# Swap by swap: an antibody against a DUF2507 protein

The starting design was an antibody Fv with its heavy chain (HC) resting along a strand of the target, a DUF2507 domain-containing protein, and its light chain (LC) reaching across to a helix and nearby loops. All structures and outcomes here come from computational predictions of the interface, and none was measured.

Target sequence: MSNNNTVFPISQLTDLQSSGAGYDILRYLGLPELLGAESNTLLYFLGRNLARKFEFDSLEDIAHLFEQLGWGYLEIIKEKKETITFQLMSDALVQRLKAPIDTEFRLEAGFLAEAFQRIDNSDCECTEEINRKLFLVQFTIHRV

Starting design: VH: QVQLQESGPGLVKPSQTLSLTCSFSGFSIDDSEGSQGWIRQPSGKGLEWLAYILTDRYTNYNPSLKSRLTISKDTSKNQVSLKITSVTAADTAVYFCARATVTGISYWGQGTLVTVSS VL: DIQMTQSTSSLSASVGDRVTITCRASQRINLALAWYQQKPGKAVKLLIYYASFLESGVPSRFSGSGSGTDYTLTISSLQQEDFATYFCQQLYNKSRTFGQGTKLEIK

In silico complex, binder last:
């Protein structure tokens, strides 16, 4: 049985919380081992699929959901005709970049691409760049 | 050379709407690099962030004042405006326009005093 | 919201002194902190960004340090033109909160 058309209400996420390193171990050690050599590609498409389970009307909704998912504070920092750039900051991001784990943001990039595509009504892809000096990530949405 | 100039009414009566305009020169606010916004300072007090705007679809307001604030852009005039409705004496302050990035507020206007008085 | 506290509201010092101004955040802000100088009748000036980087055109006697929740601005040898009010600001989240300010007065 599948409930493929069910959209998760964001209000149901308010009481869901995890503590400890469980998310980090699953995300940065477990999933790469499970997914193998195509991990970055698969995580990107997993991110896109996860975004389809939520409804978005605005950039504010996307940023709010990033906070609710524990991914951090997402803020638009630049808008051009063909691209839009976001910044992500969080304490967890800083700690991950300092830890002996291979940190990536492919899941978040795929999620953001799909979420923005829905509100923008254009095909969108996302690339990311880690700024290790400032301990932040910049996501660039490309309209295709 | 980037310059920011505030323009405002100087004196506003209680319950009226305060309107402020910031004119930018030396760059175009249509380029959407960084955000533009407003900060105020009551006499002898600290700085209070009010609002900033990157685009018409992306604005940010101080939550304690959000119901009374509207920020907007006029890219054809290279101006950013702020309206504050239902003003009281507590809104008496020097108002600064600003241009900010993720690292901070690199450009500030000189400030314009607005007094709310009967 | 993240509250920023500058516990000293006023500080007196003499030309040549080493001065330290402190700022504390109510939660970790991970170096996302700026320092500003405000003089009467002048535009506010950014001094330090990201806790420790000196803004272009700022004299090298100014420096910033700190981590986590505790941050400081240091003036290594106070000059007469450094009489001003100094504010910290967090840029970690959208609230972008300012400290209350520290007024530096020259004896």
């Amino acid at each position: 049985m599948s409930n493929n058309n069910t959209v998760f209400p964001i209000s149901q996420l308010t009481d869901l919380q995890s503590s400890g390193a469980g998310y980090d171990i699953l995300r940065y050690l477990g999933l790469p081992e499970l997914l193998g050599a195509e991990s970055n590609t698969l995580l990107y498409f997993l991110g896109r699929n996860l975004a389809r389970k939520f409804e978005f009307d605005s950039l504010e909704d996307i940023a709010h959901l990033f906070e609710q998912l524990g991914w951090g504070y997402l803020e638009i920092i630049k808008e051009k005709k063909e691209t839009i750039t976001f910044q992500l900051m969080s304490d967890a991001l800083v700690q991950r970049l300092k830890a002996p784990i291979d940190t990536e943001f492919r899941l978040e990039a795929g999620f953001l691409a799909e979420a923005f595509q829905r509100i923008d009504n254009s095909d969108c892809e996302c690339t990311e760049e880690i700024n290790r000096k400032l301990f932040l990530v910049q996501f660039t949405i490309h309209r295709v | 050379q980037v310059q920011l100039q505030e323009s405002g009414p100087g004196l506003v009566k209680p319950s009226q709407t305060l309107s402020l305009t910031c004119s930018f020169s030396g760059f175009s606010i249509d380029d959407s690099e960084g955000s533009q916004g407003w900060i105020r300072q009551p006499s002898g007090k600290g700085l209070e962030w009010l609002a900033y705007i990157l685009t018409d679809r992306y604005t940010n307001y101080n939550p304690s004042l959000k119901s009374r604030l509207t920020i907007s852009k006029d890219t054809s005039k290279n101006q950013v405006s702020l309206k504050i409705t239902s003003v009281t004496a507590a809104d008496t302050a020097v108002y600064f326009c600003a241009r900010a990035t993720v690292t901070g507020i690199s450009y500030w206007g000189q400030g314009t005093l607005v007094t709310v008085s009967s | 919201d993240i509250q920023m506290t500058q516990s000293t509201s006023s500080l007196s010092a003499s030309v040549g002194d080493r001065v330290t101004i402190t700022c504390r955040a109510s939660q970790r802000i991970n170096l996302a902190l700026a320092w500003y100088q405000q003089k009467p009748g002048k535009a506010v000036k950014l001094l330090i960004y990201y806790a420790s980087f000196l803004e272009s055109g700022v004299p090298s006697r100014f420096s910033g340090s700190g981590s986590g929740t505790d941050y400081t601005l240091t003036i290594s040898s106070l000059q007469q033109e450094d009489f001003a009010t100094y504010f910290c600001q967090q840029l970690y989240n959208k609230s972008r909160t300012f400290g209350q300010g520290t007024k530096l007065e020259i004896k």

Numbering is sequential along each chain rather than by an antibody scheme. Binder residues are marked HC or LC.

HC L54 lay against target I76, I77 and K78, and HC Y58 against target L59 and I76. Target E75 took a hydrogen bond from HC Y52 and formed a salt bridge with LC R96. LC R28 and LC N30 met target D91, while LC Y50 and LC F53 faced the target loop holding K133 and L134.

Each trial made swaps in the best design so far, called the template.

## 1. HC Y58->N

After HC Y58->N, the predicted affinity was lower. This CDR-H2 tyrosine had covered target L59 and I76, hydrophobic side chains that a small, polar asparagine probably suits poorly. The variant could not be placed reliably on the target, so its contacts were unknown, and the start remained the template.

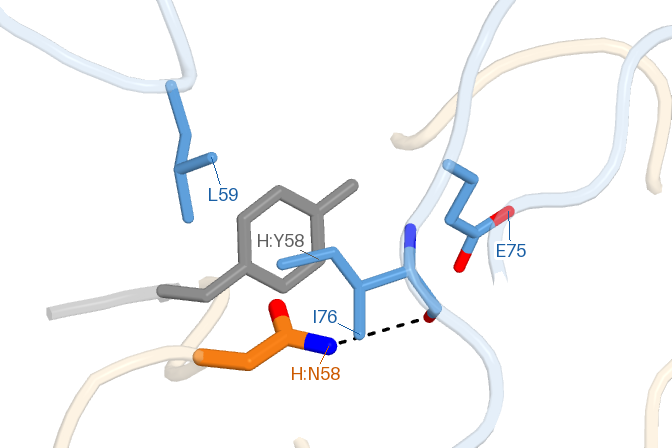
HC Y58->N beside target L59, E75 and I76, with the old side chain gray, the new one orange and target residues blue. Throughout, dashed lines are the polar contacts of just the one model drawn; only those that persist from model to model count as bonds in the text.

## 2. LC F53->H + LC R96->K

The affinity prediction for LC F53->H + LC R96->K was an improvement over the template. Histidine leaned on target K133 as phenylalanine had, and lysine preserved arginine's salt bridge to target E75. These unchanged contacts did not explain the gain or single out either swap. Both were carried forward.

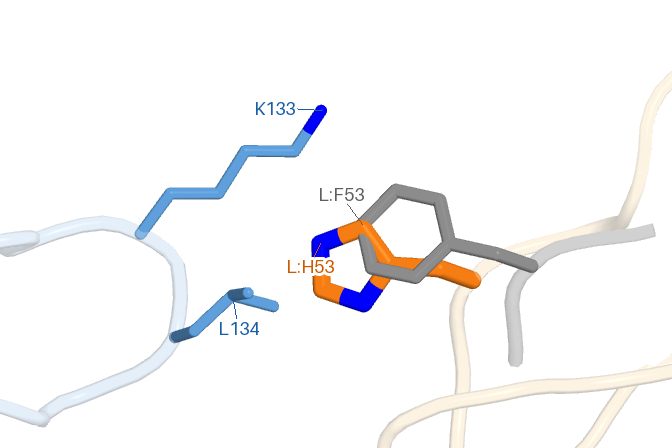
LC F53->H beside target K133 and L134.

## 3. HC S32->D + LC N30->K

For this binder, HC S32->D + LC N30->K was predicted to hinder binding. Serine had hydrogen-bonded to the backbone of target E79, whereas aspartate found no lasting partner. Lysine kept asparagine's contacts with target S90, D91 and V94 and added a salt bridge to D91. HC R57 also paired with target D120.

Salt bridges do not always repay the cost of taking charges out of water, which may have mattered here. Neither swap was kept.

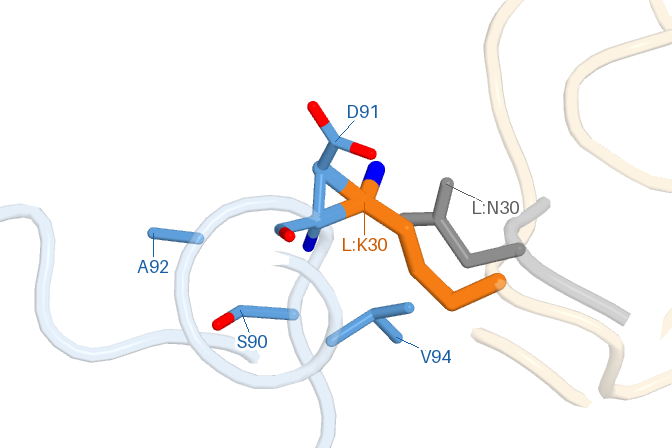
LC N30->K near target S90, D91 and V94.

## 4. HC Y58->T

After HC Y58->T, the computed affinity was much lower. In the template, the ring spanned target L59, I76 and E79, a surface that threonine is probably too short to cover. No dependable binding geometry emerged for the variant, and the tyrosine stayed.

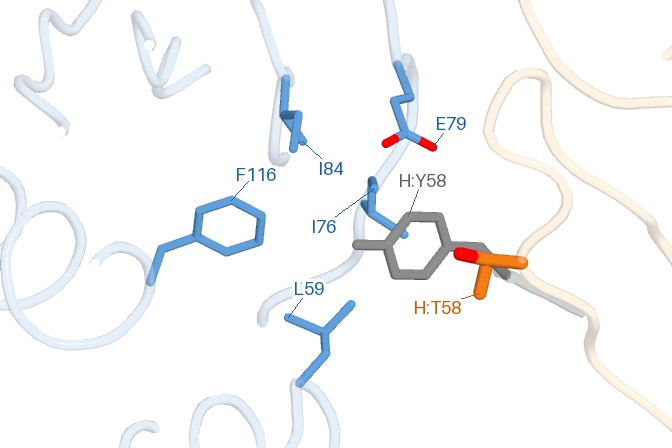
HC Y58->T, laid onto the template's pose, near target L59, I76 and E79.

## 5. HC E33->F

The prediction for HC E33->F was a decline in affinity. Glutamate had rested on target K78, and phenylalanine reached I77 as well. However, HC S32 and LC Y92 lost their hydrogen bonds to the target backbone at E79 and D91, and LC L31 left target F135. Accommodating the ring may have shifted the wider interface. The template was unchanged.

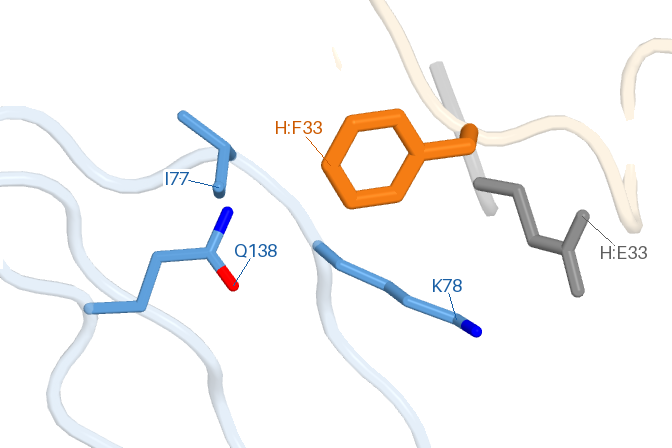
HC E33->F near target I77, K78 and Q138.

## 6. HC Y52->P + HC Y58->P

HC Y52->P + HC Y58->P hindered modelled binding. Neither proline held on to the target, so HC Y52's hydrogen bond to target E75 disappeared, along with HC Y58's cover of target L59, I76 and E79. Proline lacks both the hydroxyl and the aromatic face, and its constrained backbone may also have distorted CDR-H2. Both swaps were dropped.

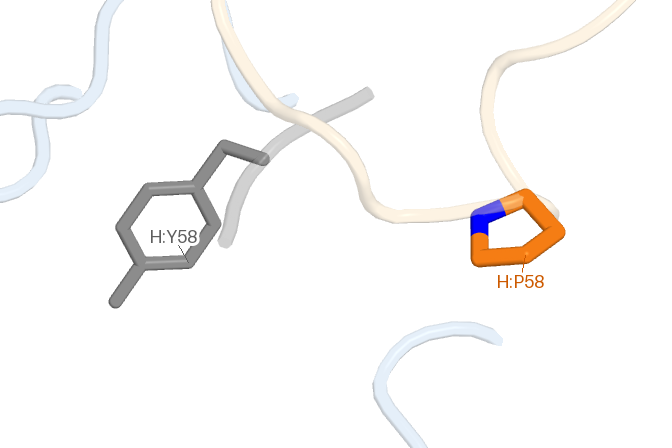
HC Y58->P, with the old binder laid onto the new pose and no target residue close enough to draw.

## 7. LC N30->H + LC A32->E + LC Y50->V

After LC N30->H + LC A32->E + LC Y50->V, the expected affinity was lower. Histidine hydrogen-bonded to target D91 but gave up S90 and V94. Glutamate put a charge against hydrophobic target M89, where alanine had been. Valine still touched target L134, but lost tyrosine's hydrogen bond to its backbone and the contact with M89.

Elsewhere, HC T103 gained target L134 and HC S32 lost its bond to target E79. A poorer match around target M89 is one possible cause, though no swap was isolated. None was kept.

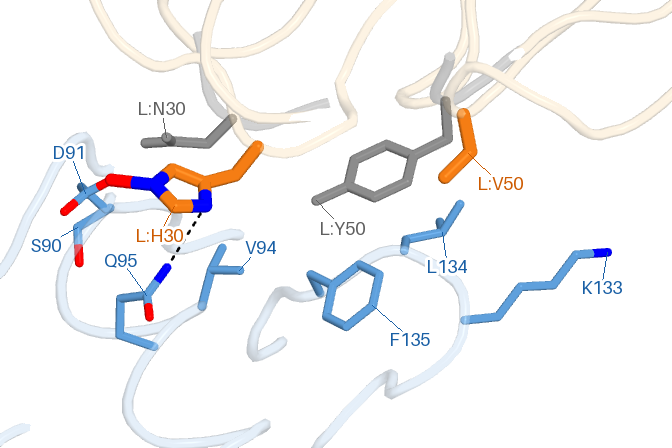
LC N30->H + LC Y50->V near target D91, V94, K133 and L134.

## 8. HC A100->I + LC N30->A + LC N93->S

The affinity prediction for HC A100->I + LC N30->A + LC N93->S was a large improvement. HC position 100, in CDR-H3, had no consistent target contact before or after. LC A30 kept target S90 but let go of D91 and V94, and LC S93 sat against target Y73 as asparagine had. HC S32 again lost its bond to target E79, so that bond was evidently dispensable.

The contacts did not account for the gain. Smaller LC side chains may have eased the fit, or isoleucine may have braced its loop. All three swaps entered the template.

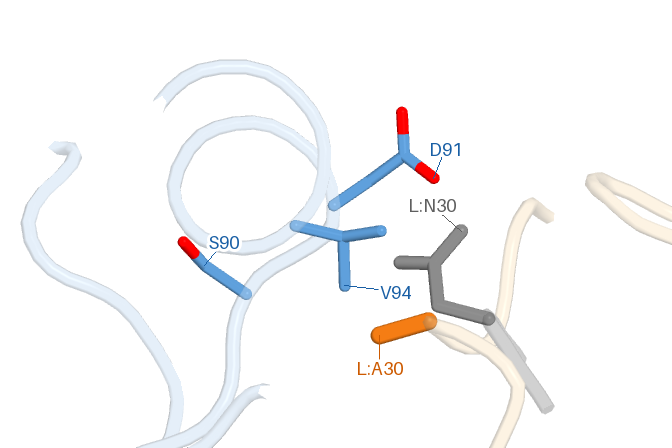
LC N30->A beside target S90, D91 and V94.

## 9. HC T101->R + LC H53->Y

HC T101->R + LC H53->Y was neutral for predicted binding. Neither residue at HC position 101 engaged the target steadily. Tyrosine exchanged histidine's packing against target K133 for a hydrogen bond to its backbone and contact with L134, while LC Y50 slipped off target M89. Gains and losses may have cancelled, and the template stood.

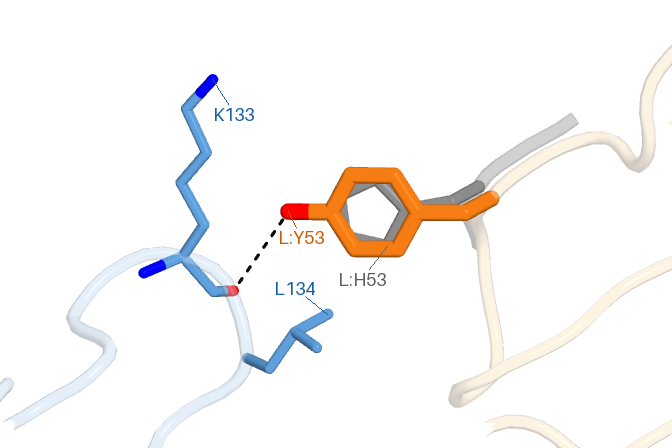
LC H53->Y beside target K133 and L134.

## 10. HC E33->D + HC Y58->K + LC A30->R

After HC E33->D + HC Y58->K + LC A30->R, the modelled affinity was far lower. In the template, HC E33 formed a salt bridge with target K78, HC Y58 covered target L59, I76 and E79, and LC A30 touched target S90. The variant's placement was too uncertain to read contacts from. Losing the tyrosine was a plausible contributor, given trials 1 and 4, but the other swaps could also have mattered. All were discarded.

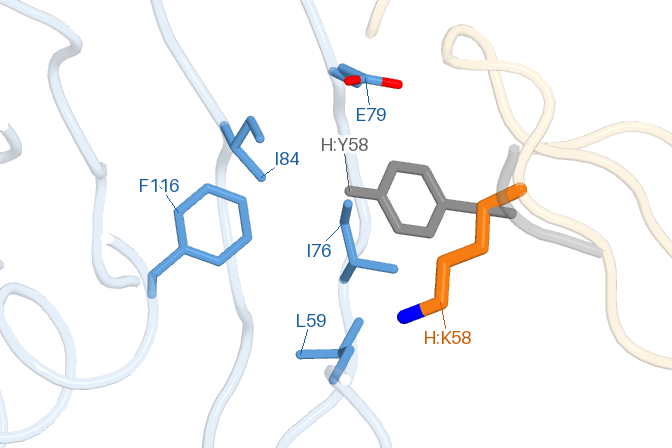
HC Y58->K, laid onto the template's pose, near target L59, I76 and E79.

## 11. HC T101->R

The computed affinity for HC T101->R alone showed no real departure from the template. Like threonine, arginine made no persistent target contact, which probably explains the indifference. HC E33 lost its salt bridge to target K78 at little apparent cost. The swap was not adopted.

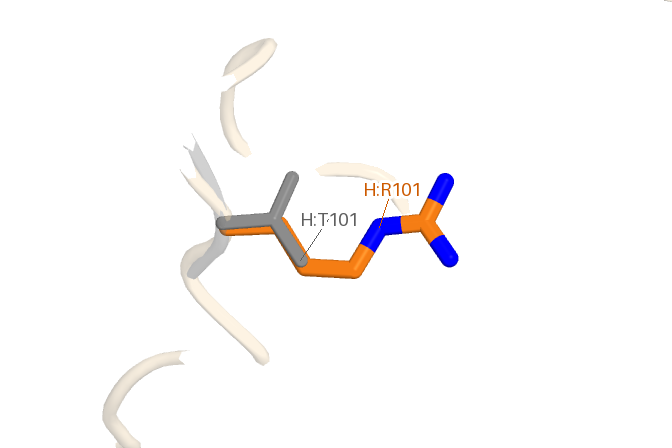
HC T101->R, with no target residue near enough to draw.

## 12. HC Y58->V + LC R28->K + LC A32->F

HC Y58->V + LC R28->K + LC A32->F was predicted to hinder binding severely. Valine retained target I76 but lost L59 and E79, suggesting that this site needs reach as well as hydrophobicity. Lysine touched target D91 without arginine's salt bridge. Phenylalanine kept alanine's contact with target M89 and added L136.

The neighbours rearranged too, perhaps around the new bulk. LC A30 moved from target S90 to D91, LC Y50 moved from target M89 to F135, and LC L31 lost target F135. The blame could not be divided, and the template stayed.

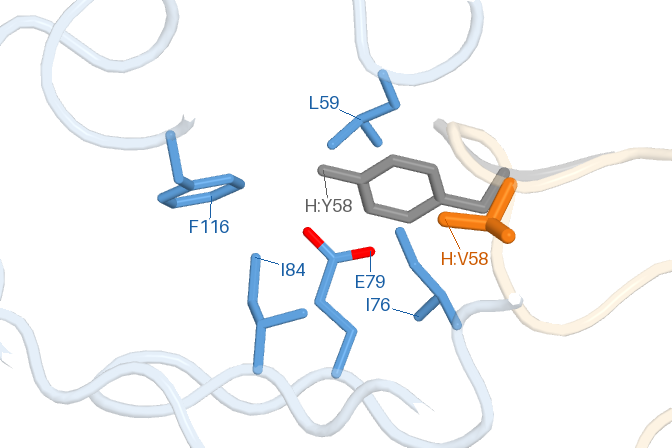
HC Y58->V near target L59, I76 and E79.

## 13. LC L31->I + LC H53->Y

After LC L31->I + LC H53->Y, the predicted affinity was about the same. Isoleucine kept target F135 and added L134. Tyrosine stayed against target K133, bonded to its backbone and also reached L134. Meanwhile, HC V102 lost target Q87 and LC A30 lost target S90, possibly offsetting those additions. Neither swap went forward.

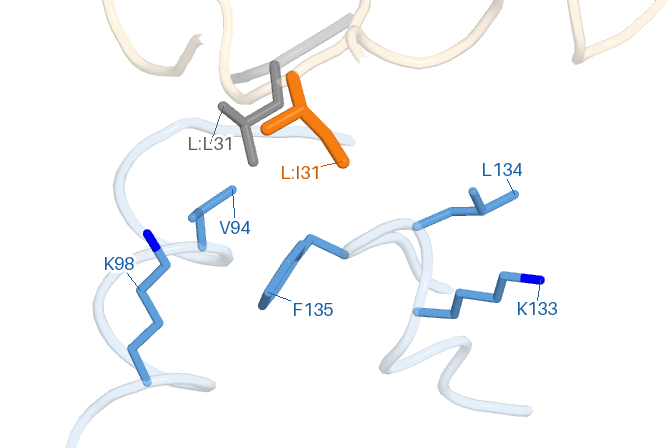
LC L31->I near target V94, L134 and F135.

## 14. HC T103->R + LC Y92->F

The prediction for HC T103->R + LC Y92->F was essentially unchanged affinity. Threonine had only grazed target L134, and arginine settled on no partner. Phenylalanine reproduced tyrosine's contacts with target Y73, M89 and S90, suggesting that the ring mattered more than its hydroxyl. The template was retained.

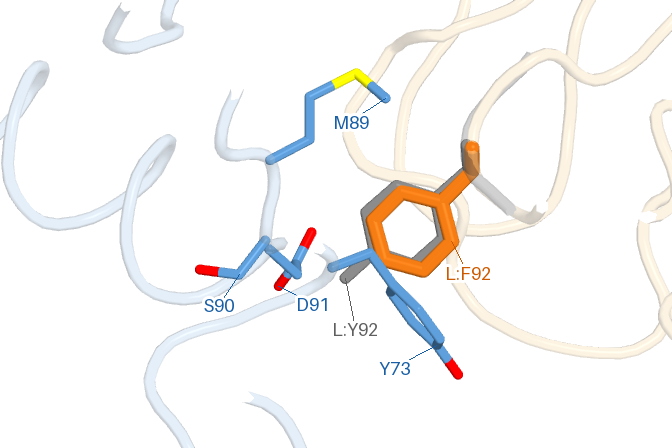
LC Y92->F beside target Y73, M89 and S90.

## 15. LC S93->G

For this binder, LC S93->G helped predicted binding. Serine had rested against target Y73, whereas glycine only brushed Y73 and E75. Over in CDR-H1, HC G34 gained a backbone-to-backbone hydrogen bond with target I77. Glycine's small size and flexibility may have let the antibody settle better along the strand. The swap was kept.

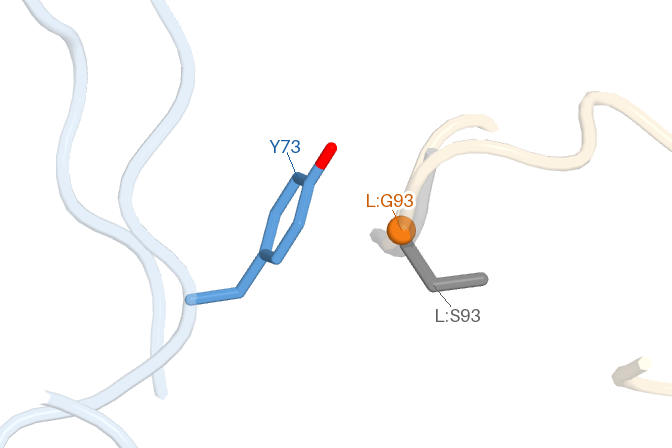
LC S93->G beside target Y73.

## The best design

Trial 15 gave the top-ranked variant, with far better predicted binding than the start and a confidently modelled interface. It differed from the start by HC A100->I + LC N30->A + LC F53->H + LC N93->G + LC R96->K.

Final design: VH: QVQLQESGPGLVKPSQTLSLTCSFSGFSIDDSEGSQGWIRQPSGKGLEWLAYILTDRYTNYNPSLKSRLTISKDTSKNQVSLKITSVTAADTAVYFCARITVTGISYWGQGTLVTVSS VL: DIQMTQSTSSLSASVGDRVTITCRASQRIALALAWYQQKPGKAVKLLIYYASHLESGVPSRFSGSGSGTDYTLTISSLQQEDFATYFCQQLYGKSKTFGQGTKLEIK

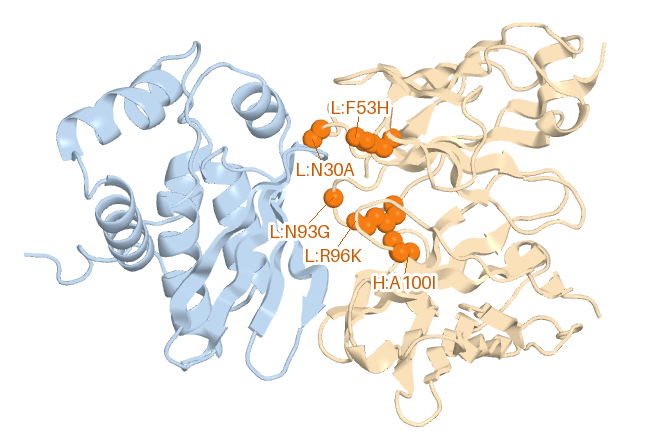
The final complex, with the target pale blue, the binder pale orange and side chains that differ from the start as orange spheres.

## What this target wants

Most clearly, the predictions favored tyrosine at HC 58, spread over target L59, I76 and E79. Every variant that replaced it fared worse, though no other aromatic was tried. HC L54 and HC V102 added hydrophobic contact around target I77, while LC Y50 and LC Y92 laid rings against target M89. Phenylalanine appeared acceptable at LC 92.

The best model also gave the target's charges complementary partners: HC Y52 and LC K96 for E75, HC E33 for K78, HC T55 and HC R57 for E79, LC R28 for D91, and LC K94 for E60. LC Y49 and LC H53 hydrogen-bonded to target K133. Most of these pairings were never tested individually.

The predictions favored glycine at LC 93 in its own right, and alanine at LC 30 and isoleucine at HC 100 only as part of a group. They disfavored phenylalanine at HC 33, paired prolines in CDR-H2, and the combinations that put bulk or charge at LC 30 or LC 32. An extra local contact was no guarantee of better predicted binding, especially when contacts elsewhere were lost.